# Shaping a minibinder against septicolysin

The target is the bacterial protein septicolysin: MKLAEALLLRADLQKKLASLKERIAQSAVVQQGDKPHEDPNKLLSEAAGVLDQLEKLLFQINEANLQHKLKDGRPLTKALAQRDALAMRHSVLEAAIGGAKKPPERYGLKEIKWVAKVNVQKLQKQADDLSKQLRVLNGAIQEANWKIEL

The starting design is a 90-residue minibinder: GLEELFDAALEYLGFKSGEEYAEFDELIEESADEVNEEAEAAGHDSASETVEELSARLARVLIRATLRFARRHGKDTGPFLAAVRRIQAQ

The site centers on two helical stretches of the target, roughly A4 to R23 and R135 to K147, which mix charged and hydrophobic side chains. Every structure and every effect on binding here comes from computation, not experiment. Each step mutates the current lead, the best binder so far, and is judged against it.

## Around the target's N-terminal helix

Step 1 is D7S, in binder helix 1. The starting design has no reliable docked position, so D7's partners are unknown. The bottom line is poorer predicted binding. The variant also fails to settle on the target, leaving no contacts to explain the drop.

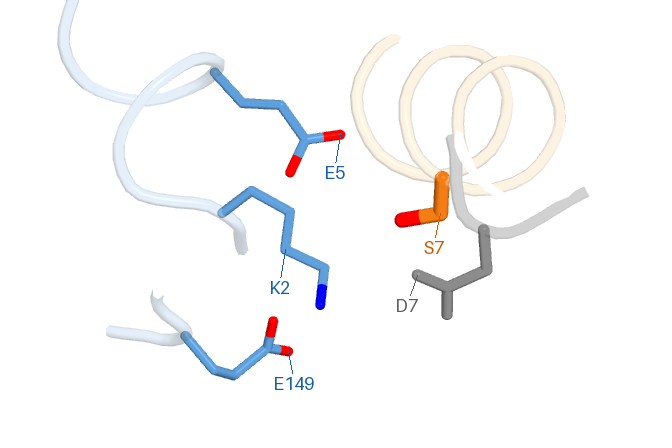
D7S, with the old side chain in gray, the new one in orange, and target K2, E5 and E149 in blue. Throughout, dashed lines are the polar contacts of just the one model drawn; some don't hold up in repeat predictions, and the text doesn't count them.

Step 2, D33A, removes a charge from binder helix 2, again with no known partners. Compared with the current lead, it is predicted to reduce affinity. Neither model is certain enough to suggest why.

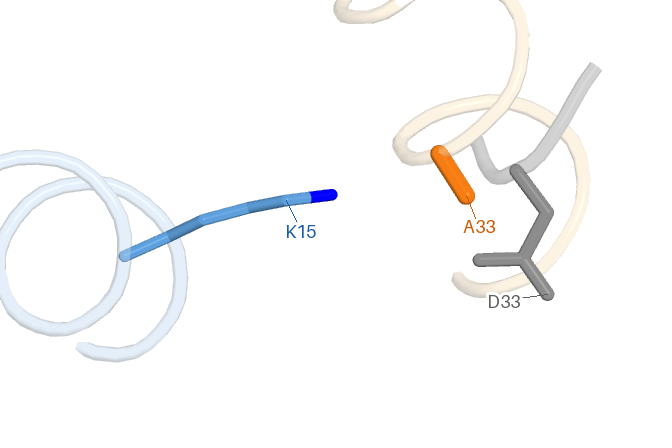
D33A with target K15.

Step 3, E49L, makes an acidic loop residue hydrophobic, its original contacts likewise unresolved. Modelled binding goes down. The placement remains uncertain, and the starting design is still the current lead.

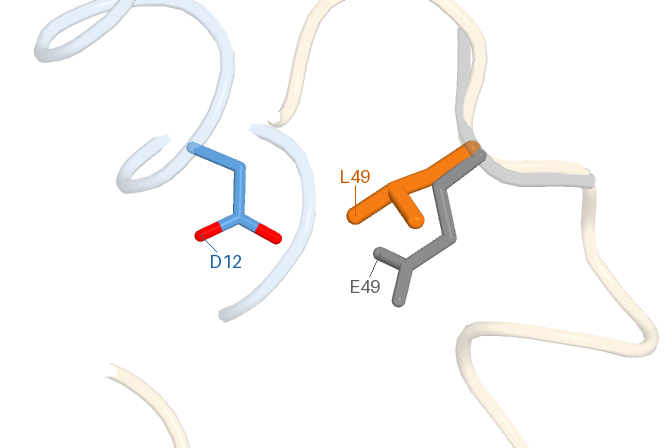
E49L with target D12, the old binder overlaid on the new pose.

Step 4, A32L, enlarges a helix 2 alanine whose partners are unknown. The computed call is greatly improved binding, making this the current lead. The binder now has a well-defined position, with L32 against target L8, A11, D12 and K15. Leucine plausibly anchors it by covering a nonpolar patch, including the carbon stems of the charged residues, that alanine is too short to reach.

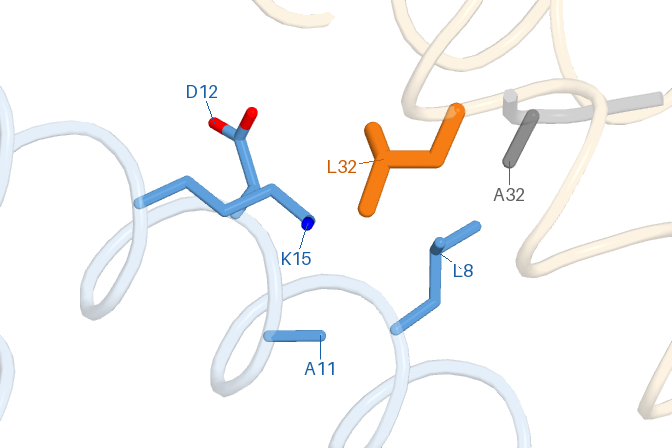
A32L with target L8, A11, D12 and K15.

Step 5, L62Y, changes a helix 3 leucine that has no consistent contact with the target. The binder is expected to hold on far less tightly. Its placement becomes uncertain again, perhaps because the bulky ring disturbs the packing of its own helices. L62 stays.

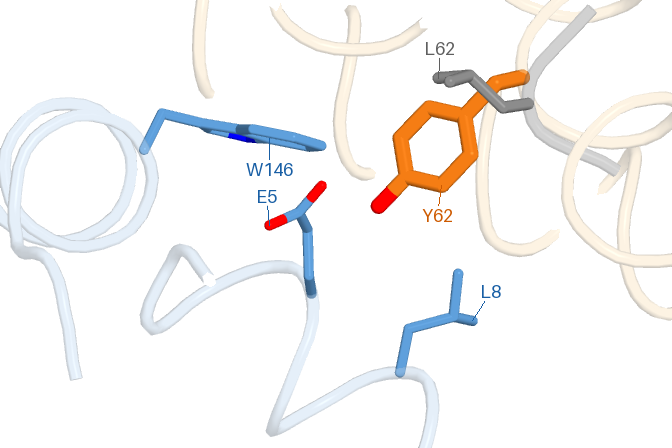
L62Y with target E5, L8 and W146.

## Where the target's two ends meet

Step 6 is L10V+D33S. Binder L10, in helix 1, rests against target W146, while binder D33 forms a salt bridge with target K15. The upshot is much poorer predicted binding. V10 still touches the tryptophan, and S33 hydrogen-bonds to the lysine. The shorter valine may cover the ring less well and suit a helix less, but the two effects cannot be separated.

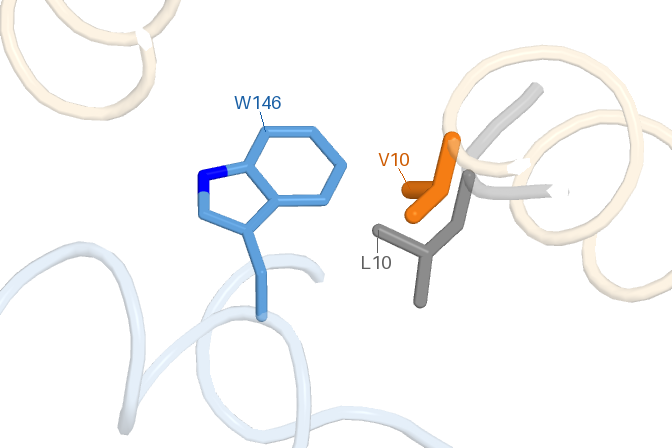
L10V with target W146.

Step 7, E3Y, replaces a helix 1 glutamate that touches target M1 and lies near the like charge of target E5. Affinity is predicted to fall below that of the current lead. Y3 contacts target M1, E5 and E149, hydrogen-bonding to the last. These contacts look favorable and do not explain the loss.

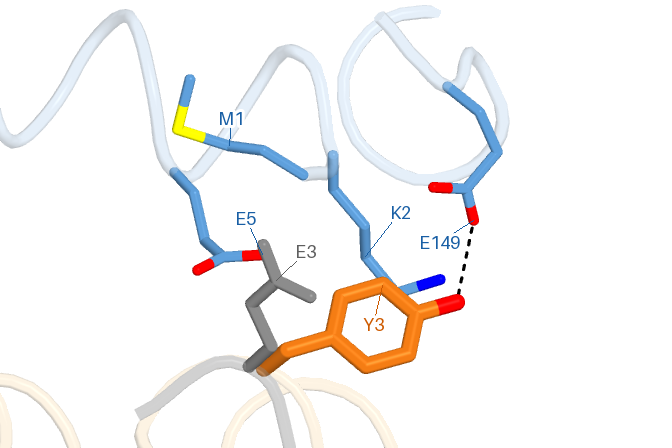
E3Y with target M1, K2, E5 and E149.

Step 8, F24M, swaps out a helix 2 ring that leans on target W146. Modelled binding goes up, and the mutation joins A32L in the current lead. M24 keeps the same partner, while binder L2 now reaches target E5 and binder F6 reaches target A4. Flexible methionine may let helix 1 seat more closely, even though binder E3 ends up near the like charge of target E149.

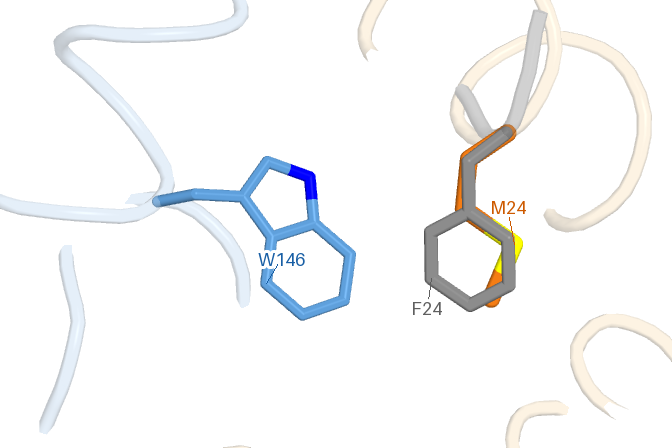
F24M with target W146.

## Across both target helices

Step 9 is Y21N+L32I, both in helix 2. Binder Y21 lies across target Q142, E143 and W146, and binder L32 covers the patch around target L8 and A11. The computed verdict is greatly weakened binding, and the model loses its defined placement. Removing the ring or introducing a beta-branched side chain could each spoil the fit.

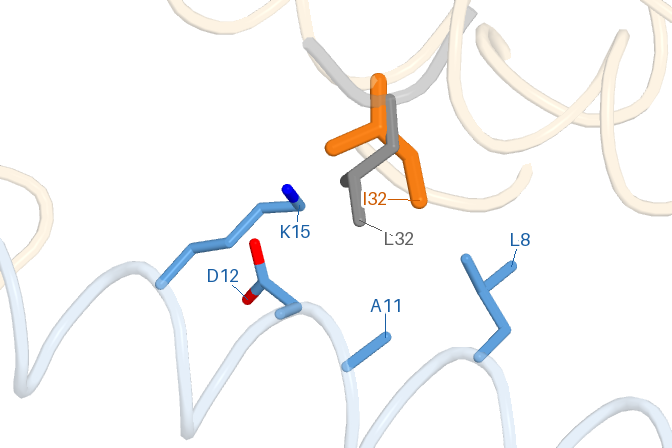
L32I with target L8, A11, D12 and K15, the variant overlaid on the earlier design's pose.

Step 10, Y21R+S46D, changes the same tyrosine and a loop serine that touches target K16 and hydrogen-bonds to it through the backbone. The pair is expected to leave the binder far more loosely attached. D46 keeps the serine's contacts. R21 gains target G139 and a salt bridge with target E143 but leaves W146. The binder shifts, and its E3 loses target M1, so the new charge pair may be poor compensation for the lost packing.

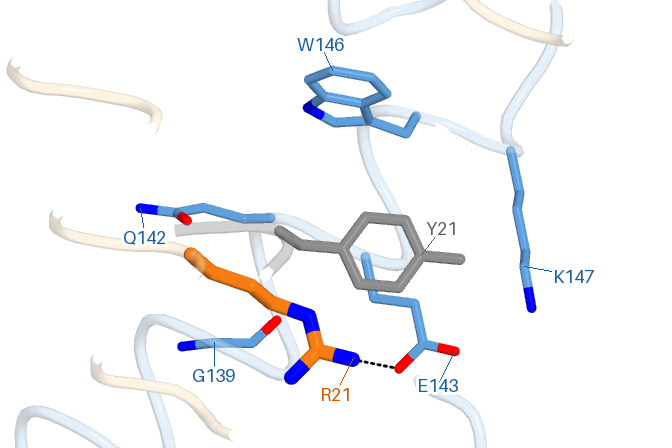
Y21R with target G139, Q142, E143, W146 and K147.

Step 11 is D25A+L54T. Binder D25, in helix 2, sits against target Q142, while L54, in helix 3, only grazes target L9, D12 and K16. The bottom line is improved predicted binding, and both mutations enter the current lead.

A25 keeps the glutamine contact, and T54 hydrogen-bonds to target K16, which loses its backbone bond with binder S46. Target W146 gains binder A9 as a neighbor and loses binder I28. Threonine may suit its charged surroundings better, and alanine may steady helix 2, but neither can be credited alone.

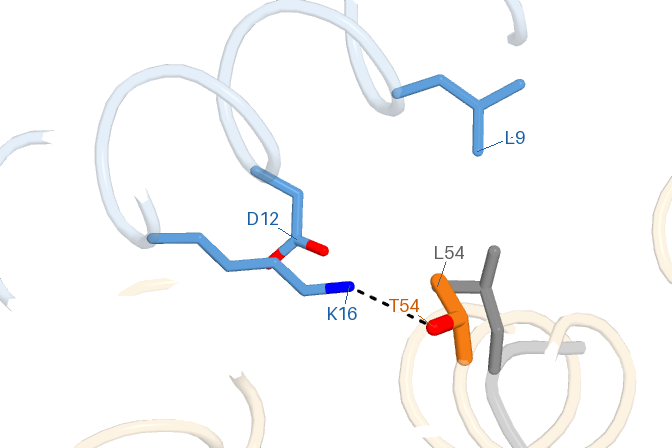
L54T with target L9, D12 and K16.

Step 12 is L2K+F6L, in helix 1. Binder L2 touches target E5, and F6 spans target A4, E5, L8 and W146. Compared with the current lead, the pair is predicted to reduce affinity. The new lysine only brushes target E5, and L6 meets target K2, E5 and W146 but misses A4 and L8. Binder L62 picks up target L8, while binder D7 loses its salt bridge with target K2 and binder A9 leaves the tryptophan. Leucine may be too small to bridge the two helices as well.

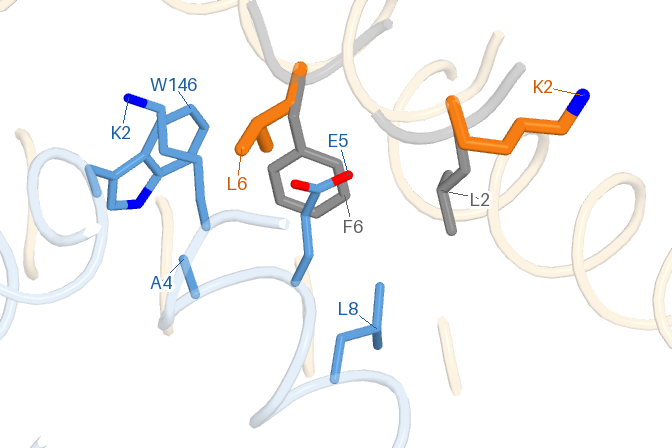
L2K+F6L with target K2, A4, E5, L8 and W146.

## The polar flanks

Step 13, T54Q, lengthens the side chain that hydrogen-bonds to target K16. Modelled binding is about flat, so T54 stays. Q54 bonds to target D12 instead, and binder S46 regains its backbone bond to target K16, while binder D45 nears the like charge of target E38. Either neutral polar residue seems to suit this spot.

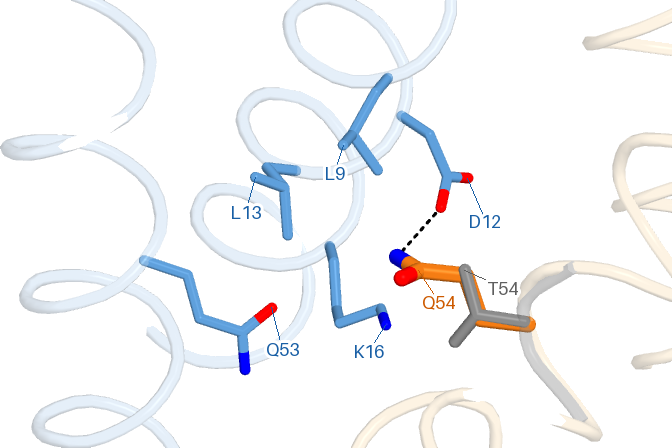
T54Q with target L9, D12, L13, K16 and Q53.

Step 14, A22S, adds a hydroxyl to a helix 2 residue that skims target N138, G139 and Q142. The computed call is essentially unchanged binding, and A22 stays. S22 hydrogen-bonds to target N138 and the backbone of G139, possibly just replacing bonds to water.

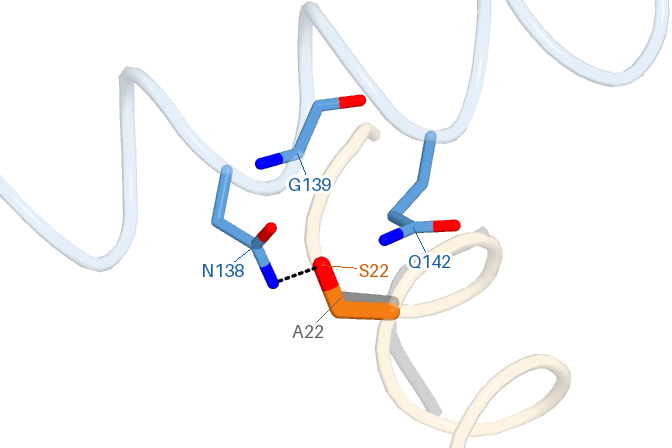
A22S with target N138, G139 and Q142.

Step 15, D33W, puts a large ring in place of the aspartate paired with target K15. The binder is expected to hold on about as tightly, and the current lead stands. W33 makes only glancing contact with the lysine, suggesting that the salt bridge is dispensable in this design.

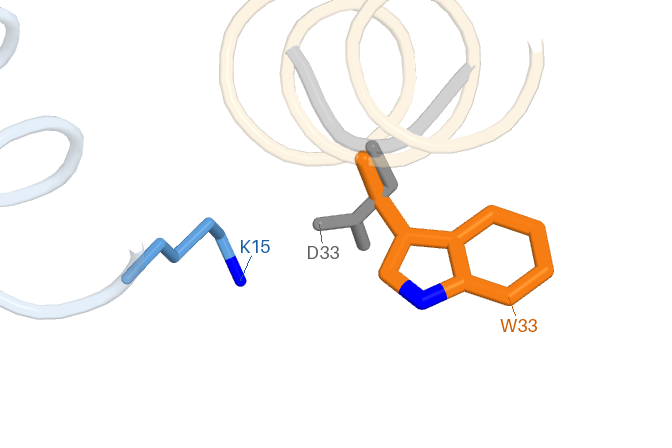
D33W with target K15.

Step 16, Y21E, puts an acid where the ring covers target Q142, E143 and W146. The result is poorer predicted binding. E21 touches all three but brings a like charge close to target E143. Binder A9 also loses target W146, and binder D45 approaches target E38. Repulsion and the missing aromatic surface probably both contribute.

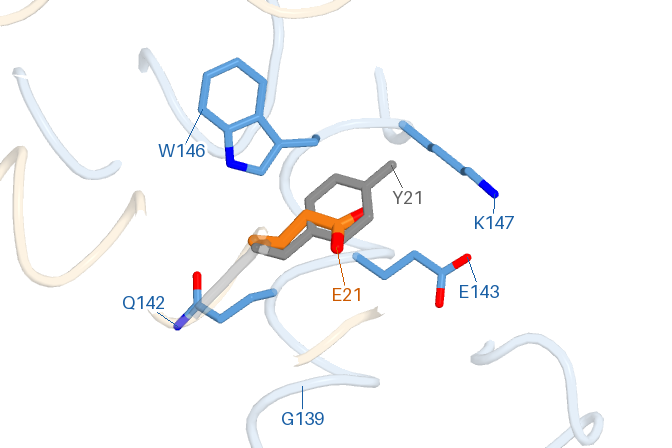
Y21E with target G139, Q142, E143, W146 and K147.

Step 17, S48N, enlarges a binder loop residue that scarcely reaches target E46. It is predicted to roughly preserve affinity, so S48 stays. N48 makes fuller contact with the glutamate, apparently too peripheral to matter.

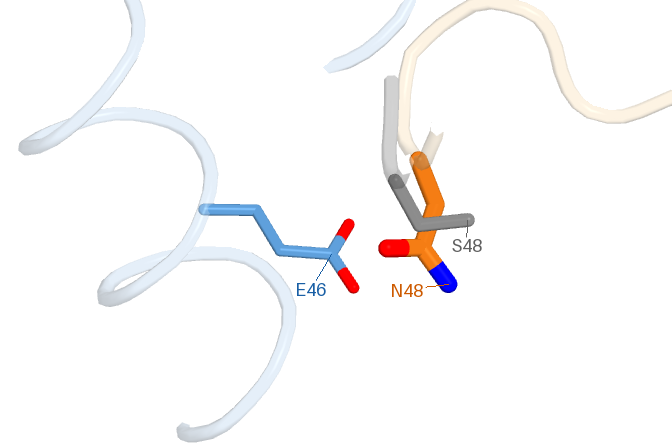
S48N with target E46.

## Between target L8 and W146

Step 18 is F6N+I28L. Binder F6 contacts target A4, E5, L8 and W146, while I28, in helix 2, rests on target L8. Modelled binding drops sharply. L28 reaches both target L8 and W146, but N6 only grazes target K2, E5 and W146. Binder D7 again loses its salt bridge, and binder A9 its tryptophan contact. A small polar residue at position 6 likely leaves a hydrophobic gap, though I28L may share the blame.

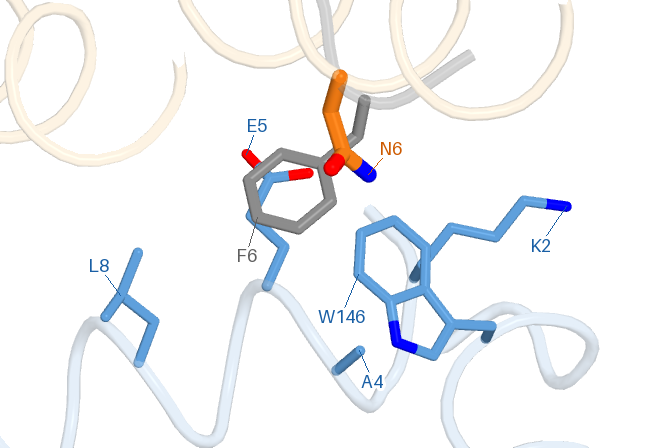
F6N with target K2, A4, E5, L8 and W146.

## The whole interface

The best design carries F24M+D25A+A32L+L54T and is predicted to bind far better than the start: GLEELFDAALEYLGFKSGEEYAEMAELIEESLDEVNEEAEAAGHDSASETVEETSARLARVLIRATLRFARRHGKDTGPFLAAVRRIQAQ

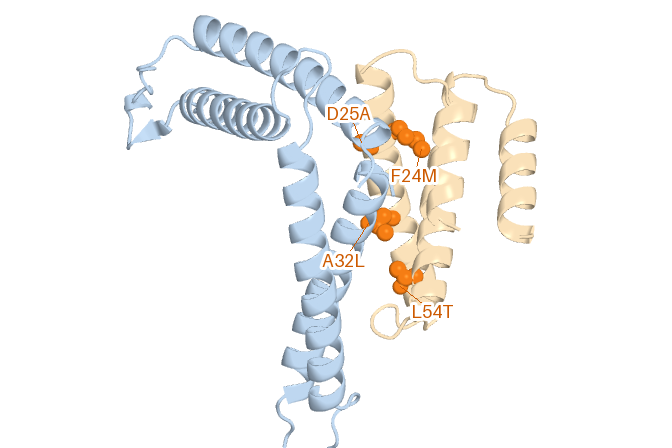
The final complex, with the target in pale blue, the binder in pale orange, and side chains that differ from the start as orange spheres.

The predictions favor a hydrophobic face covering target L8 and W146. Leucine at binder position 32 has the clearest support, and binder I28 and L58 join it around target L8. Around target W146, the models prefer methionine to phenylalanine at binder position 24 and tyrosine to glutamate at 21. They also favor keeping the binder's aromatic F6 and aliphatic L10, although that evidence comes from paired mutations.

On the flanks, the predictions favor a small residue at binder position 25 together with a neutral hydrogen-bonding one at 54, facing target D12 and K16. Binder positions 22, 33 and 48 tolerate some change without gain. The changes to avoid, by these models, are tyrosine at 3 or 62, shrinking the binder's F6 or L10, and trading its Y21 ring for a charge.